# Fitting a nanobody to the strands and loops of an IclR-ED domain-containing protein

A surface that mixes nonpolar, polar and acidic side chains poses a chemical problem: a binder must shield hydrocarbon from water without leaving buried polar groups unpartnered. A bacterial IclR-ED domain-containing protein presented such a site to a 119-residue nanobody. All structures and binding effects described here were computed, not measured.

Target sequence: MERRQRTSARPAKGRLNTAGPARIEGLHLPHIEAFLEEGEITLGLMSPVGYVAIAADSSNALAMLKRRFGESLPDLLLRLDAAIAYALKEGDFIDEITPP

Starting nanobody: QGQLVESGGGLVQPGGSLRLSCADAGSISRFFFMAWYRQAPGKERELVARIFNNGSTDYADFVKGRFTISRDNAKSTLYLQMNSLKPEDTAMYYCARGFNPLREDSGYWGQGTRVTVSA

Backbone model:
């Protein structure tokens, strides 16, 4: 029962040389890739703030995201990639850490 | 780009108090935290206190209970209320912006404000 259907329902682990690539093939992070030429990505638990995903360089934090309950790492990275794109296009940034 | 300007230092006797201020002349809001650092003669610069954008605070073990960091967003000003000062608190105090919680070497540092605690 090997297939890419594994992403449709839950996780079974299949076998065979194709099981892992589906997640890698589905993860496209072009803005993160470009940003890493001159900037840094920080992921993890940052007490006392919580679990964060931050894109920053030496002068600015372009995106400051907080991981949602149950959010997978690929989805968090996709959200960060979109947040970087937003910041570069709009000249603004997403900050999920500062209260409204 | 605005400059951080520290003030409020001075000479004080042990047990005294000072309130340091840091004016952020810029309108920059792209940082993760603001902080006070200090450097005593012959020592490395060390973190004193941080305040994050969500209002959470973090203090070095040696200053907890005596100092309070706060921020007035309307005035773009960071404060450090320093009580029960000891001679070992003598140092230059610097305000800084933090862009990455894992790095202490980024951001602008002003010229600092001198705090001297002696009889």
């Amino acid at each position: 029962m090997e297939r890419r259907q594994r992403t449709s329902a839950r996780p079974a682990k299949g076998r065979l040389n194709t099981a892992g690539p589906a997640r890698i093939e589905g993860l496209h992070l072009p803005h993160i890739e470009a940003f890493l030429e001159e900037g840094e990505i920080t992921l993890g638990l940052m007490s006392p703030v919580g679990y964060v995903a931050i894109a920053a360089d030496s002068s600015n934090a372009l995106a400051m995201l907080k991981r949602r309950f149950g959010e997978s790492l690929p989805d968090l990275l996709l959200r960060l990639d979109a947040a970087i794109a937003y910041a570069l296009k709009e000249g603004d940034f997403i900050d999920e850490i500062t209260p409204p | 780009q605005g400059q951080l300007v520290e003030s409020g230092g001075g000479l004080v006797q042990p047990g005294g108090s000072l309130r340091l201020s840091c004016a952020d002349a810029g309108s920059i809001s792209r940082f993760f935290f603001m902080a006070w650092y200090r450097q005593a003669p012959g020592k490395e610069r060390e973190l004193v206190a941080r305040i994050f954008n969500n209002g959470s605070t973090d203090y070095a073990d040696f200053v907890k209970g005596r100092f309070t960091i706060s921020r007035d967003n309307a005035k773009s000003t960071l404060y450090l209320q320093m009580n029960s000062l000891k001679p070992e608190d003598t140092a230059m105090y610097y305000c800084a912006r933090g862009f990455n919680p894992l790095r202490e070497d980024s951001g602008y540092w002003g010229q600092g404000t001198r705090v001297t605690v002696s009889a």

Numbering ran sequentially along each chain, without an antibody scheme. Each round mutated the template, meaning the best design so far.

## The three binding loops

Round 1 changed glycine 107 to aspartate in CDR3 of the starting nanobody, which had no reliable placement on the target and thus no assignable contacts. The mutation pushed predicted binding downward. The variant's placement was also uncertain, leaving the decline unexplained.

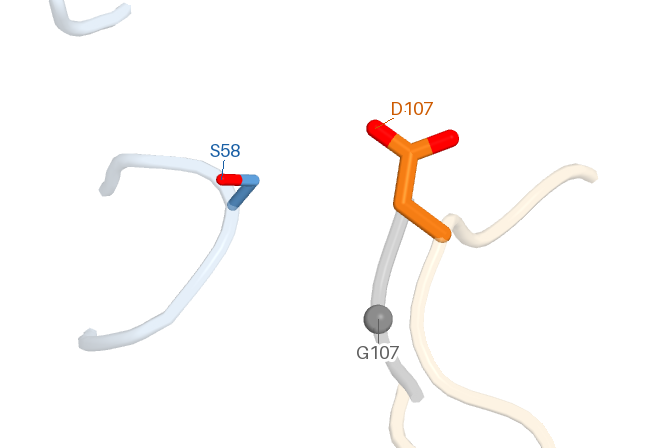
Glycine 107 to aspartate near target Ser58, with the old binder laid onto the new pose (old side chain gray, new orange, target blue). The close-ups each come from a single predicted structure, whose polar contacts are dashed; the text goes by what most predictions agree on, which may be fewer bonds.

Round 2 changed arginine 30 to phenylalanine in CDR1, again without known contacts. Carrying this mutation, the binder formed a weaker predicted interaction than the template. No dependable structure emerged to explain why.

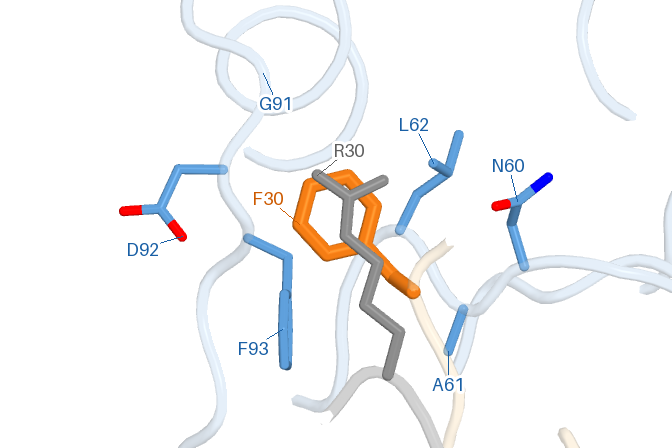
Arginine 30 to phenylalanine, with target Asn60, Ala61 and Phe93.

Round 3 changed phenylalanine 52 to leucine in CDR2. When this mutation was introduced, modelled binding declined. Neither side chain could be located reliably against the target, and the starting design remained the template.

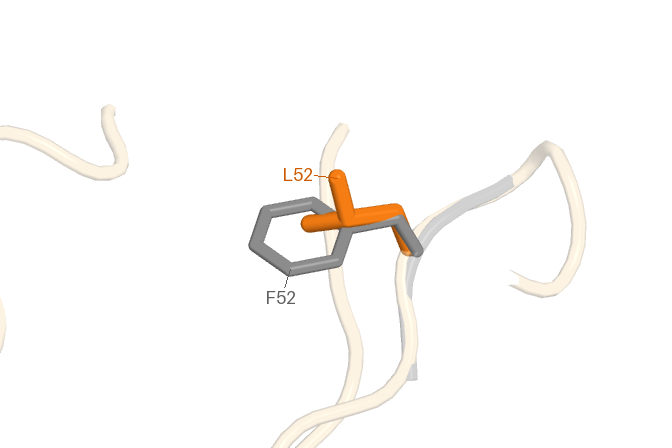
Phenylalanine 52 to leucine, with the old binder laid onto the new pose and no target residue close enough to draw.

Round 4 combined serine 29 to threonine in CDR1 with leucine 102 to tyrosine and serine 106 to arginine in CDR3. The computed binding outlook was positive, and this variant became the template. Binder Tyr102 now lay against target Met46, binder Arg106 formed a salt bridge with target Glu40, and binder Thr29 made no consistent contact. Either new interaction might have helped settle the complex, but this round could not separate them.

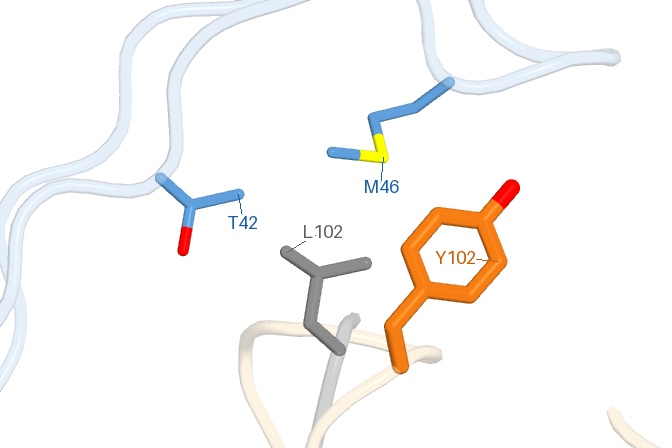
Leucine 102 to tyrosine, with target Thr42 and Met46.

## Around target Met46, Val49 and Ile97

Round 5 changed asparagine 54 to aspartate at a CDR2 position touching target Val49. The variant's predicted interaction gained strength over the template, and the mutation was kept. Binder Asp54 touched target Ile97 as well as Val49. With no salt bridge evident, the similarly sized side chain may simply have seated the loop better.

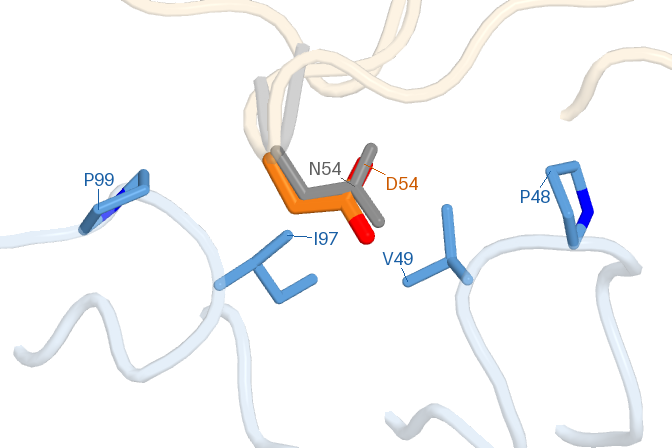
Asparagine 54 to aspartate, with target Pro48, Val49, Ile97 and Pro99.

Round 6 combined phenylalanine 32 to tyrosine, asparagine 53 to threonine and phenylalanine 99 to tryptophan. In CDR1, Phe32 had covered target Met46, Val49, Val52, Ile54 and Ile97. In CDR2, Asn53 had touched target Ile97 and hydrogen-bonded to Thr98, while CDR3's Phe99 had met target Ile54, Ala56 and Ala61. Predicted binding deteriorated sharply, and the set was discarded. The binder lost its defined placement, perhaps because nonpolar contacts tolerated added bulk or polarity poorly, although no single mutation could be blamed.

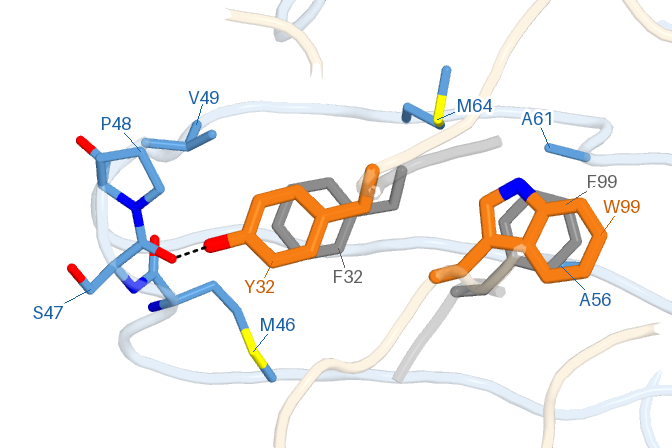
Phenylalanine 99 to tryptophan and phenylalanine 32 to tyrosine, with target Met46, Val49, Ala56 and Ala61.

Round 7 reverted tyrosine 102 to leucine, removing a ring that rested on target Met46. This drove predicted binding steeply downward, so tyrosine stayed. The complex became uncertain, suggesting that the broad aromatic face against methionine provided an anchor that branched leucine could not.

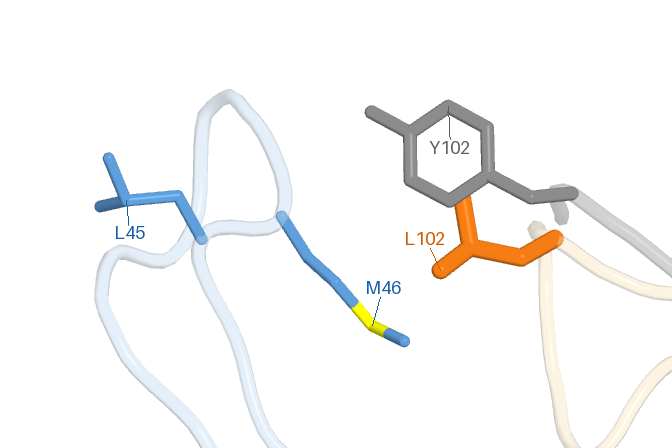
Tyrosine 102 to leucine, with target Leu45 and Met46.

Round 8 changed asparagine 53 to serine, replacing the side chain that met target Ile97 and Thr98. Carrying serine, the binder formed a stronger predicted interaction and became the template. Binder Ser53 gave up target Ile97 but nestled against Thr98, keeping the hydrogen bond, while binder Phe99 gained contact with target Met64. The shorter side chain plausibly allowed a closer fit.

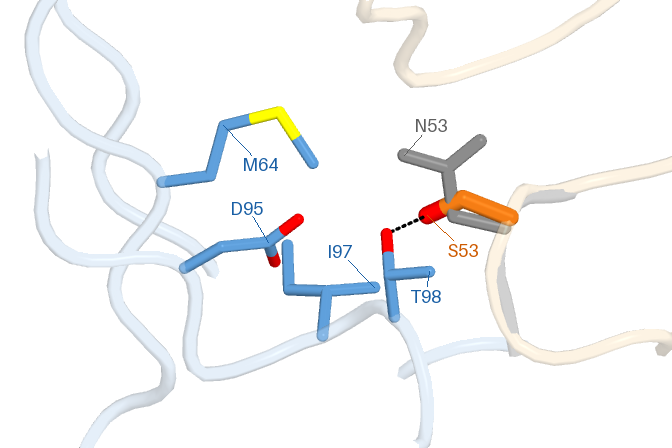
Asparagine 53 to serine, with target Met64, Asp95, Ile97 and Thr98.

## Around target Phe93, Pro48 and Glu40

Round 9 combined arginine 30 to tyrosine, phenylalanine 99 to leucine and tyrosine 108 to phenylalanine. Binder Arg30 had leaned on target Phe93, and binder Phe99 on target Ala56, Asn60, Ala61 and Met64; CDR3's Tyr108 had no stable partner. When these mutations entered the template, modelled binding declined severely, and none was retained. No reliable arrangement remained. Losing the arginine or the Phe99 ring could have been responsible.

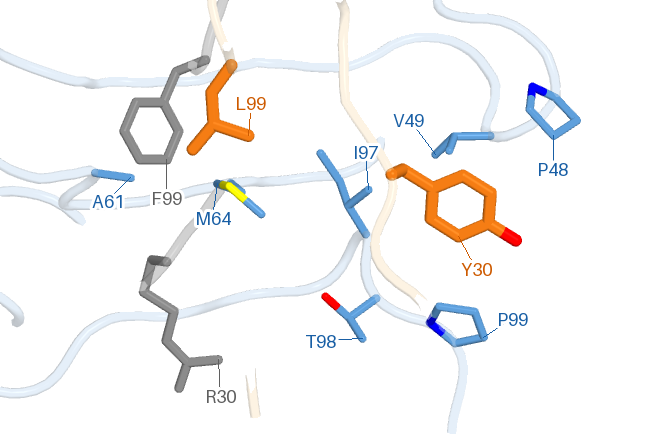
Phenylalanine 99 to leucine and arginine 30 to tyrosine, with target Val49, Ala61, Met64 and Ile97.

Round 10 revisited phenylalanine 52 to leucine, with the ring now lying across target Pro48 and Val49. The predicted outlook was strongly negative, and phenylalanine stayed. Binder Leu52 reached only target Val49, and binder Asp54 lost target Ile97. The ring probably both covered the proline and supported neighboring CDR2 contacts.

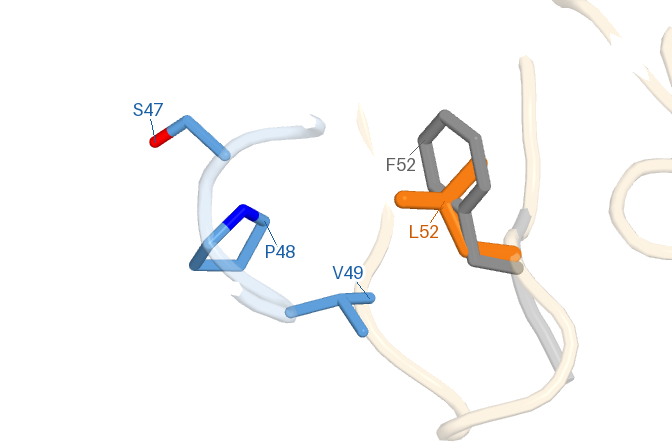
Phenylalanine 52 to leucine, with target Ser47, Pro48 and Val49.

Round 11 reverted arginine 106 to serine, removing a charge paired with target Glu40. The variant's modelled interaction kept roughly the strength of the template, which was left unchanged. Binder Ser106 made no persistent contact, so this salt bridge appeared dispensable, perhaps because charge pairing barely repaid the cost of shedding water.

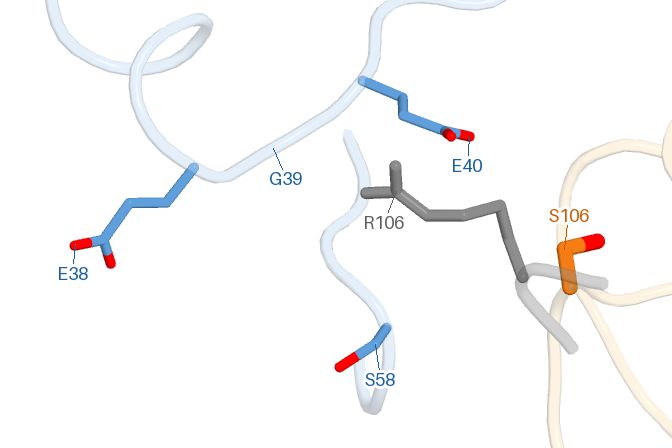
Arginine 106 to serine, with target Glu38, Gly39, Glu40 and Ser58.

Round 12 combined phenylalanine 99 to asparagine, arginine 106 to leucine and glycine 107 to histidine. The ring had contacted target Ala56, Asn60, Ala61 and Met64, the arginine target Glu40, and the glycine nothing consistently. Computed binding deteriorated greatly, and the template stood. Binder Asn99 retained only target Asn60, while the other new residues found no steady partners. Given round 11, lost nonpolar packing seemed a likelier cause than the lost salt bridge, though it was not isolated.

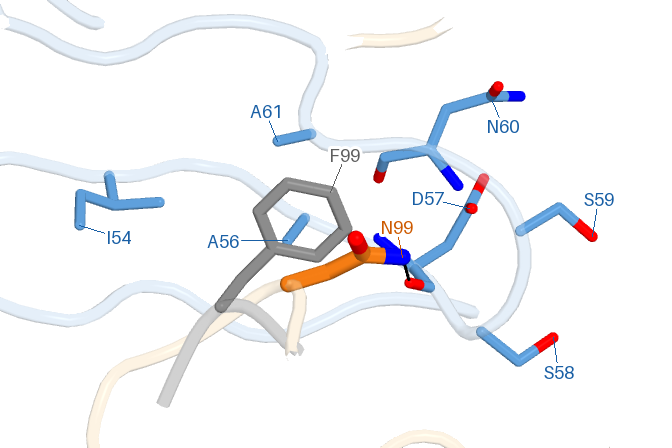
Phenylalanine 99 to asparagine, with target Ile54, Ala56, Asn60 and Ala61.

Round 13 changed arginine 30 to leucine where the binder touched target Phe93. The mutation pushed expected binding downward and was dropped. Leucine still touched target Phe93, and binder Tyr108 gained a hydrogen bond to target Ser59, so the contacts did not explain the loss. Arginine's length or polar tip may have mattered.

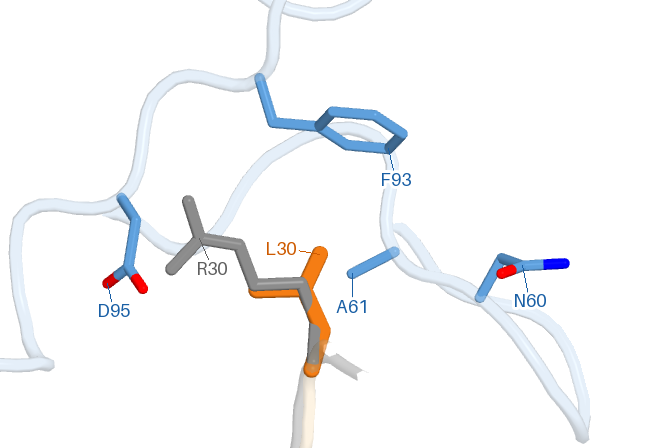
Arginine 30 to leucine, with target Asn60, Ala61, Phe93 and Asp95.

## The target's strand face and its edges

Round 14 combined arginine 30 to phenylalanine, aspartate 54 to methionine and phenylalanine 99 to tyrosine. The arginine had met target Phe93, the aspartate target Val49 and Ile97, and the ring the target patch around Ala61. Carrying these mutations, the binder formed a far weaker predicted interaction, and they were set aside. Its position became uncertain, obscuring each mutation's share.

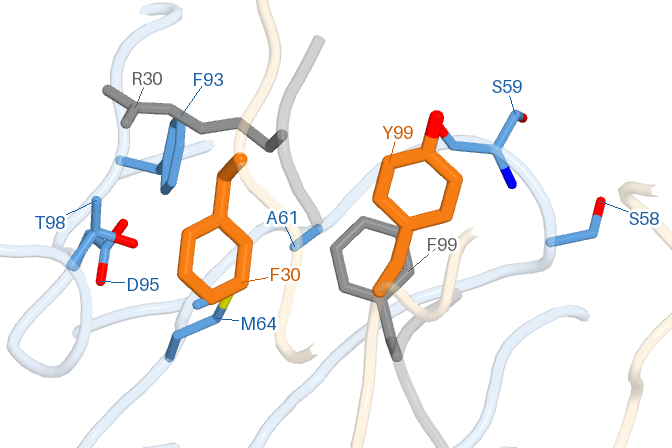
Phenylalanine 99 to tyrosine and arginine 30 to phenylalanine, laid onto the earlier pose, with target Ala61, Met64 and Phe93.

Round 15 changed phenylalanine 32 to leucine amid target Met46, Val49, Val52, Ile54 and Ile97. When leucine was introduced, predicted binding fell steeply, so phenylalanine remained. Binder Leu32 no longer reached target Met46 or Val52, and binder Asp54 lost target Ile97. Hydrophobicity alone apparently could not replace the ring's breadth.

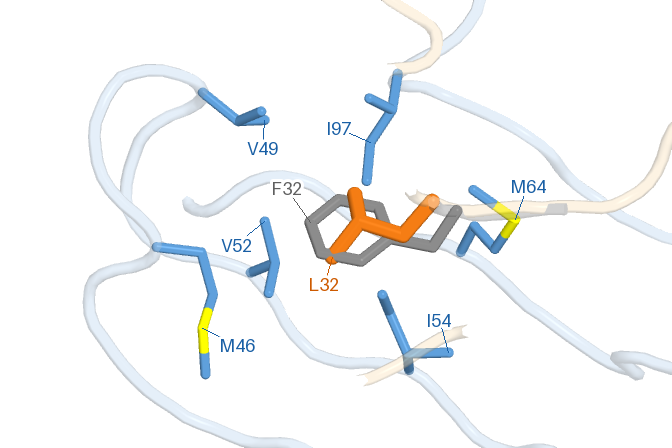
Phenylalanine 32 to leucine, with target Met46, Val49, Val52, Ile54 and Ile97.

Round 16 repeated tyrosine 102 to leucine at the contact with target Met46, now in the template containing Ser53. The computed outlook was again strongly negative, and tyrosine was retained. The binder once more lacked a settled orientation, implying that the revised CDR2 could not compensate.

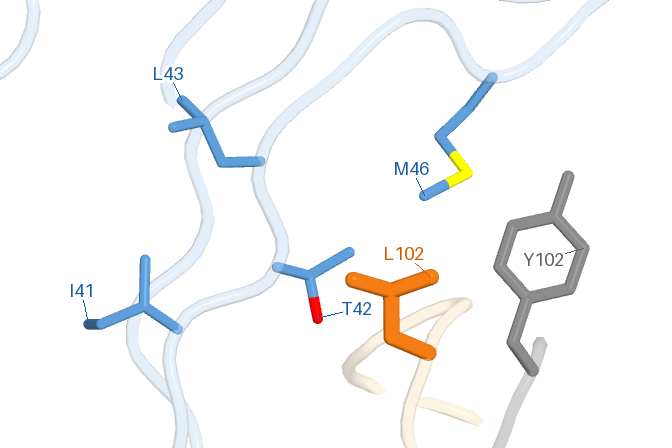
Tyrosine 102 to leucine, laid onto the earlier pose, with target Thr42, Leu43 and Met46.

Round 17 changed glycine 107 to methionine at a CDR3 position without lasting target contact. The variant's predicted interaction gained strength over the template, and the mutation was adopted. Methionine had no regular partner either, so its contacts offered no explanation. An effect on loop shape was possible, though it would have depended on the side chain, since aspartate had fared poorly here.

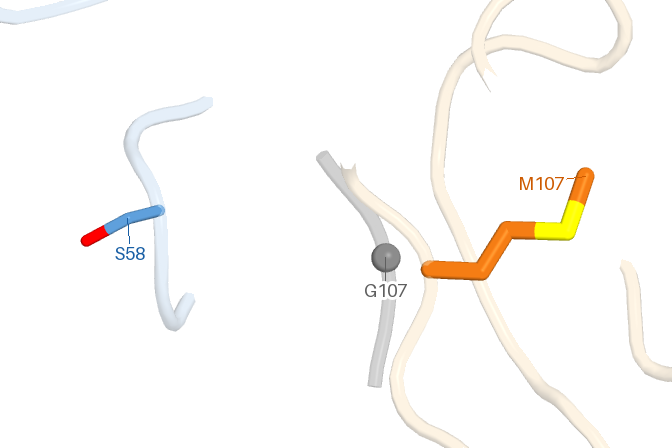
Glycine 107 to methionine, with target Ser58.

## The assembled interface

The round 17 design was the best overall, with a confidently modelled interface and far better predicted binding than the start. It carried serine 29 to threonine, asparagine 53 to serine, asparagine 54 to aspartate, leucine 102 to tyrosine, serine 106 to arginine and glycine 107 to methionine.

Final nanobody: QGQLVESGGGLVQPGGSLRLSCADAGSITRFFFMAWYRQAPGKERELVARIFSDGSTDYADFVKGRFTISRDNAKSTLYLQMNSLKPEDTAMYYCARGFNPYREDRMYWGQGTRVTVSA

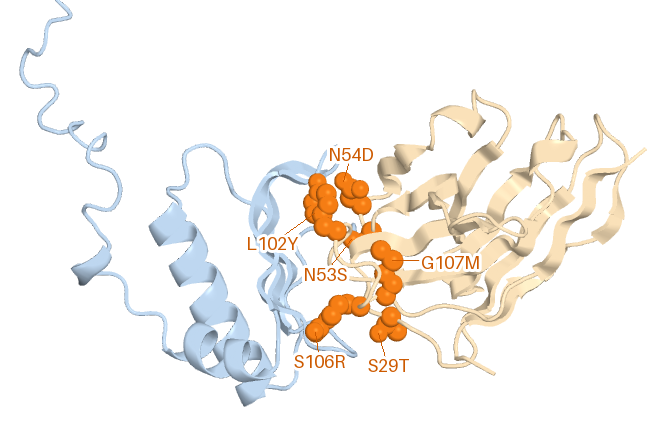
The final complex, with the target pale blue, the binder pale orange and side chains differing from the start as orange spheres.

The predictions favored binder aromatics over the target's nonpolar surface: Phe32 on the patch spanning target Met46, Val52 and Ile97, Phe52 on target Pro48 and Val49, and Tyr102 on target Met46. Binder Phe99, against target Ile54, Ala56, Asn60, Ala61 and Met64, probably belonged with them, although it was only ever replaced alongside other mutations.

Around these rings, the models preferred a small hydrogen-bonding serine at binder position 53 facing target Thr98, aspartate at 54 and methionine at 107. They also favored binder Arg30, which in the final complex touched target Asn60 and Phe93 and hydrogen-bonded to the target's Ala61 backbone. Binder Arg103 and Arg106 both paired with target Glu40, though Arg106 had appeared optional. The clearest changes to avoid, by these predictions, were leucine in place of the rings at binder positions 32, 52 and 102, and a nonpolar replacement for Arg30.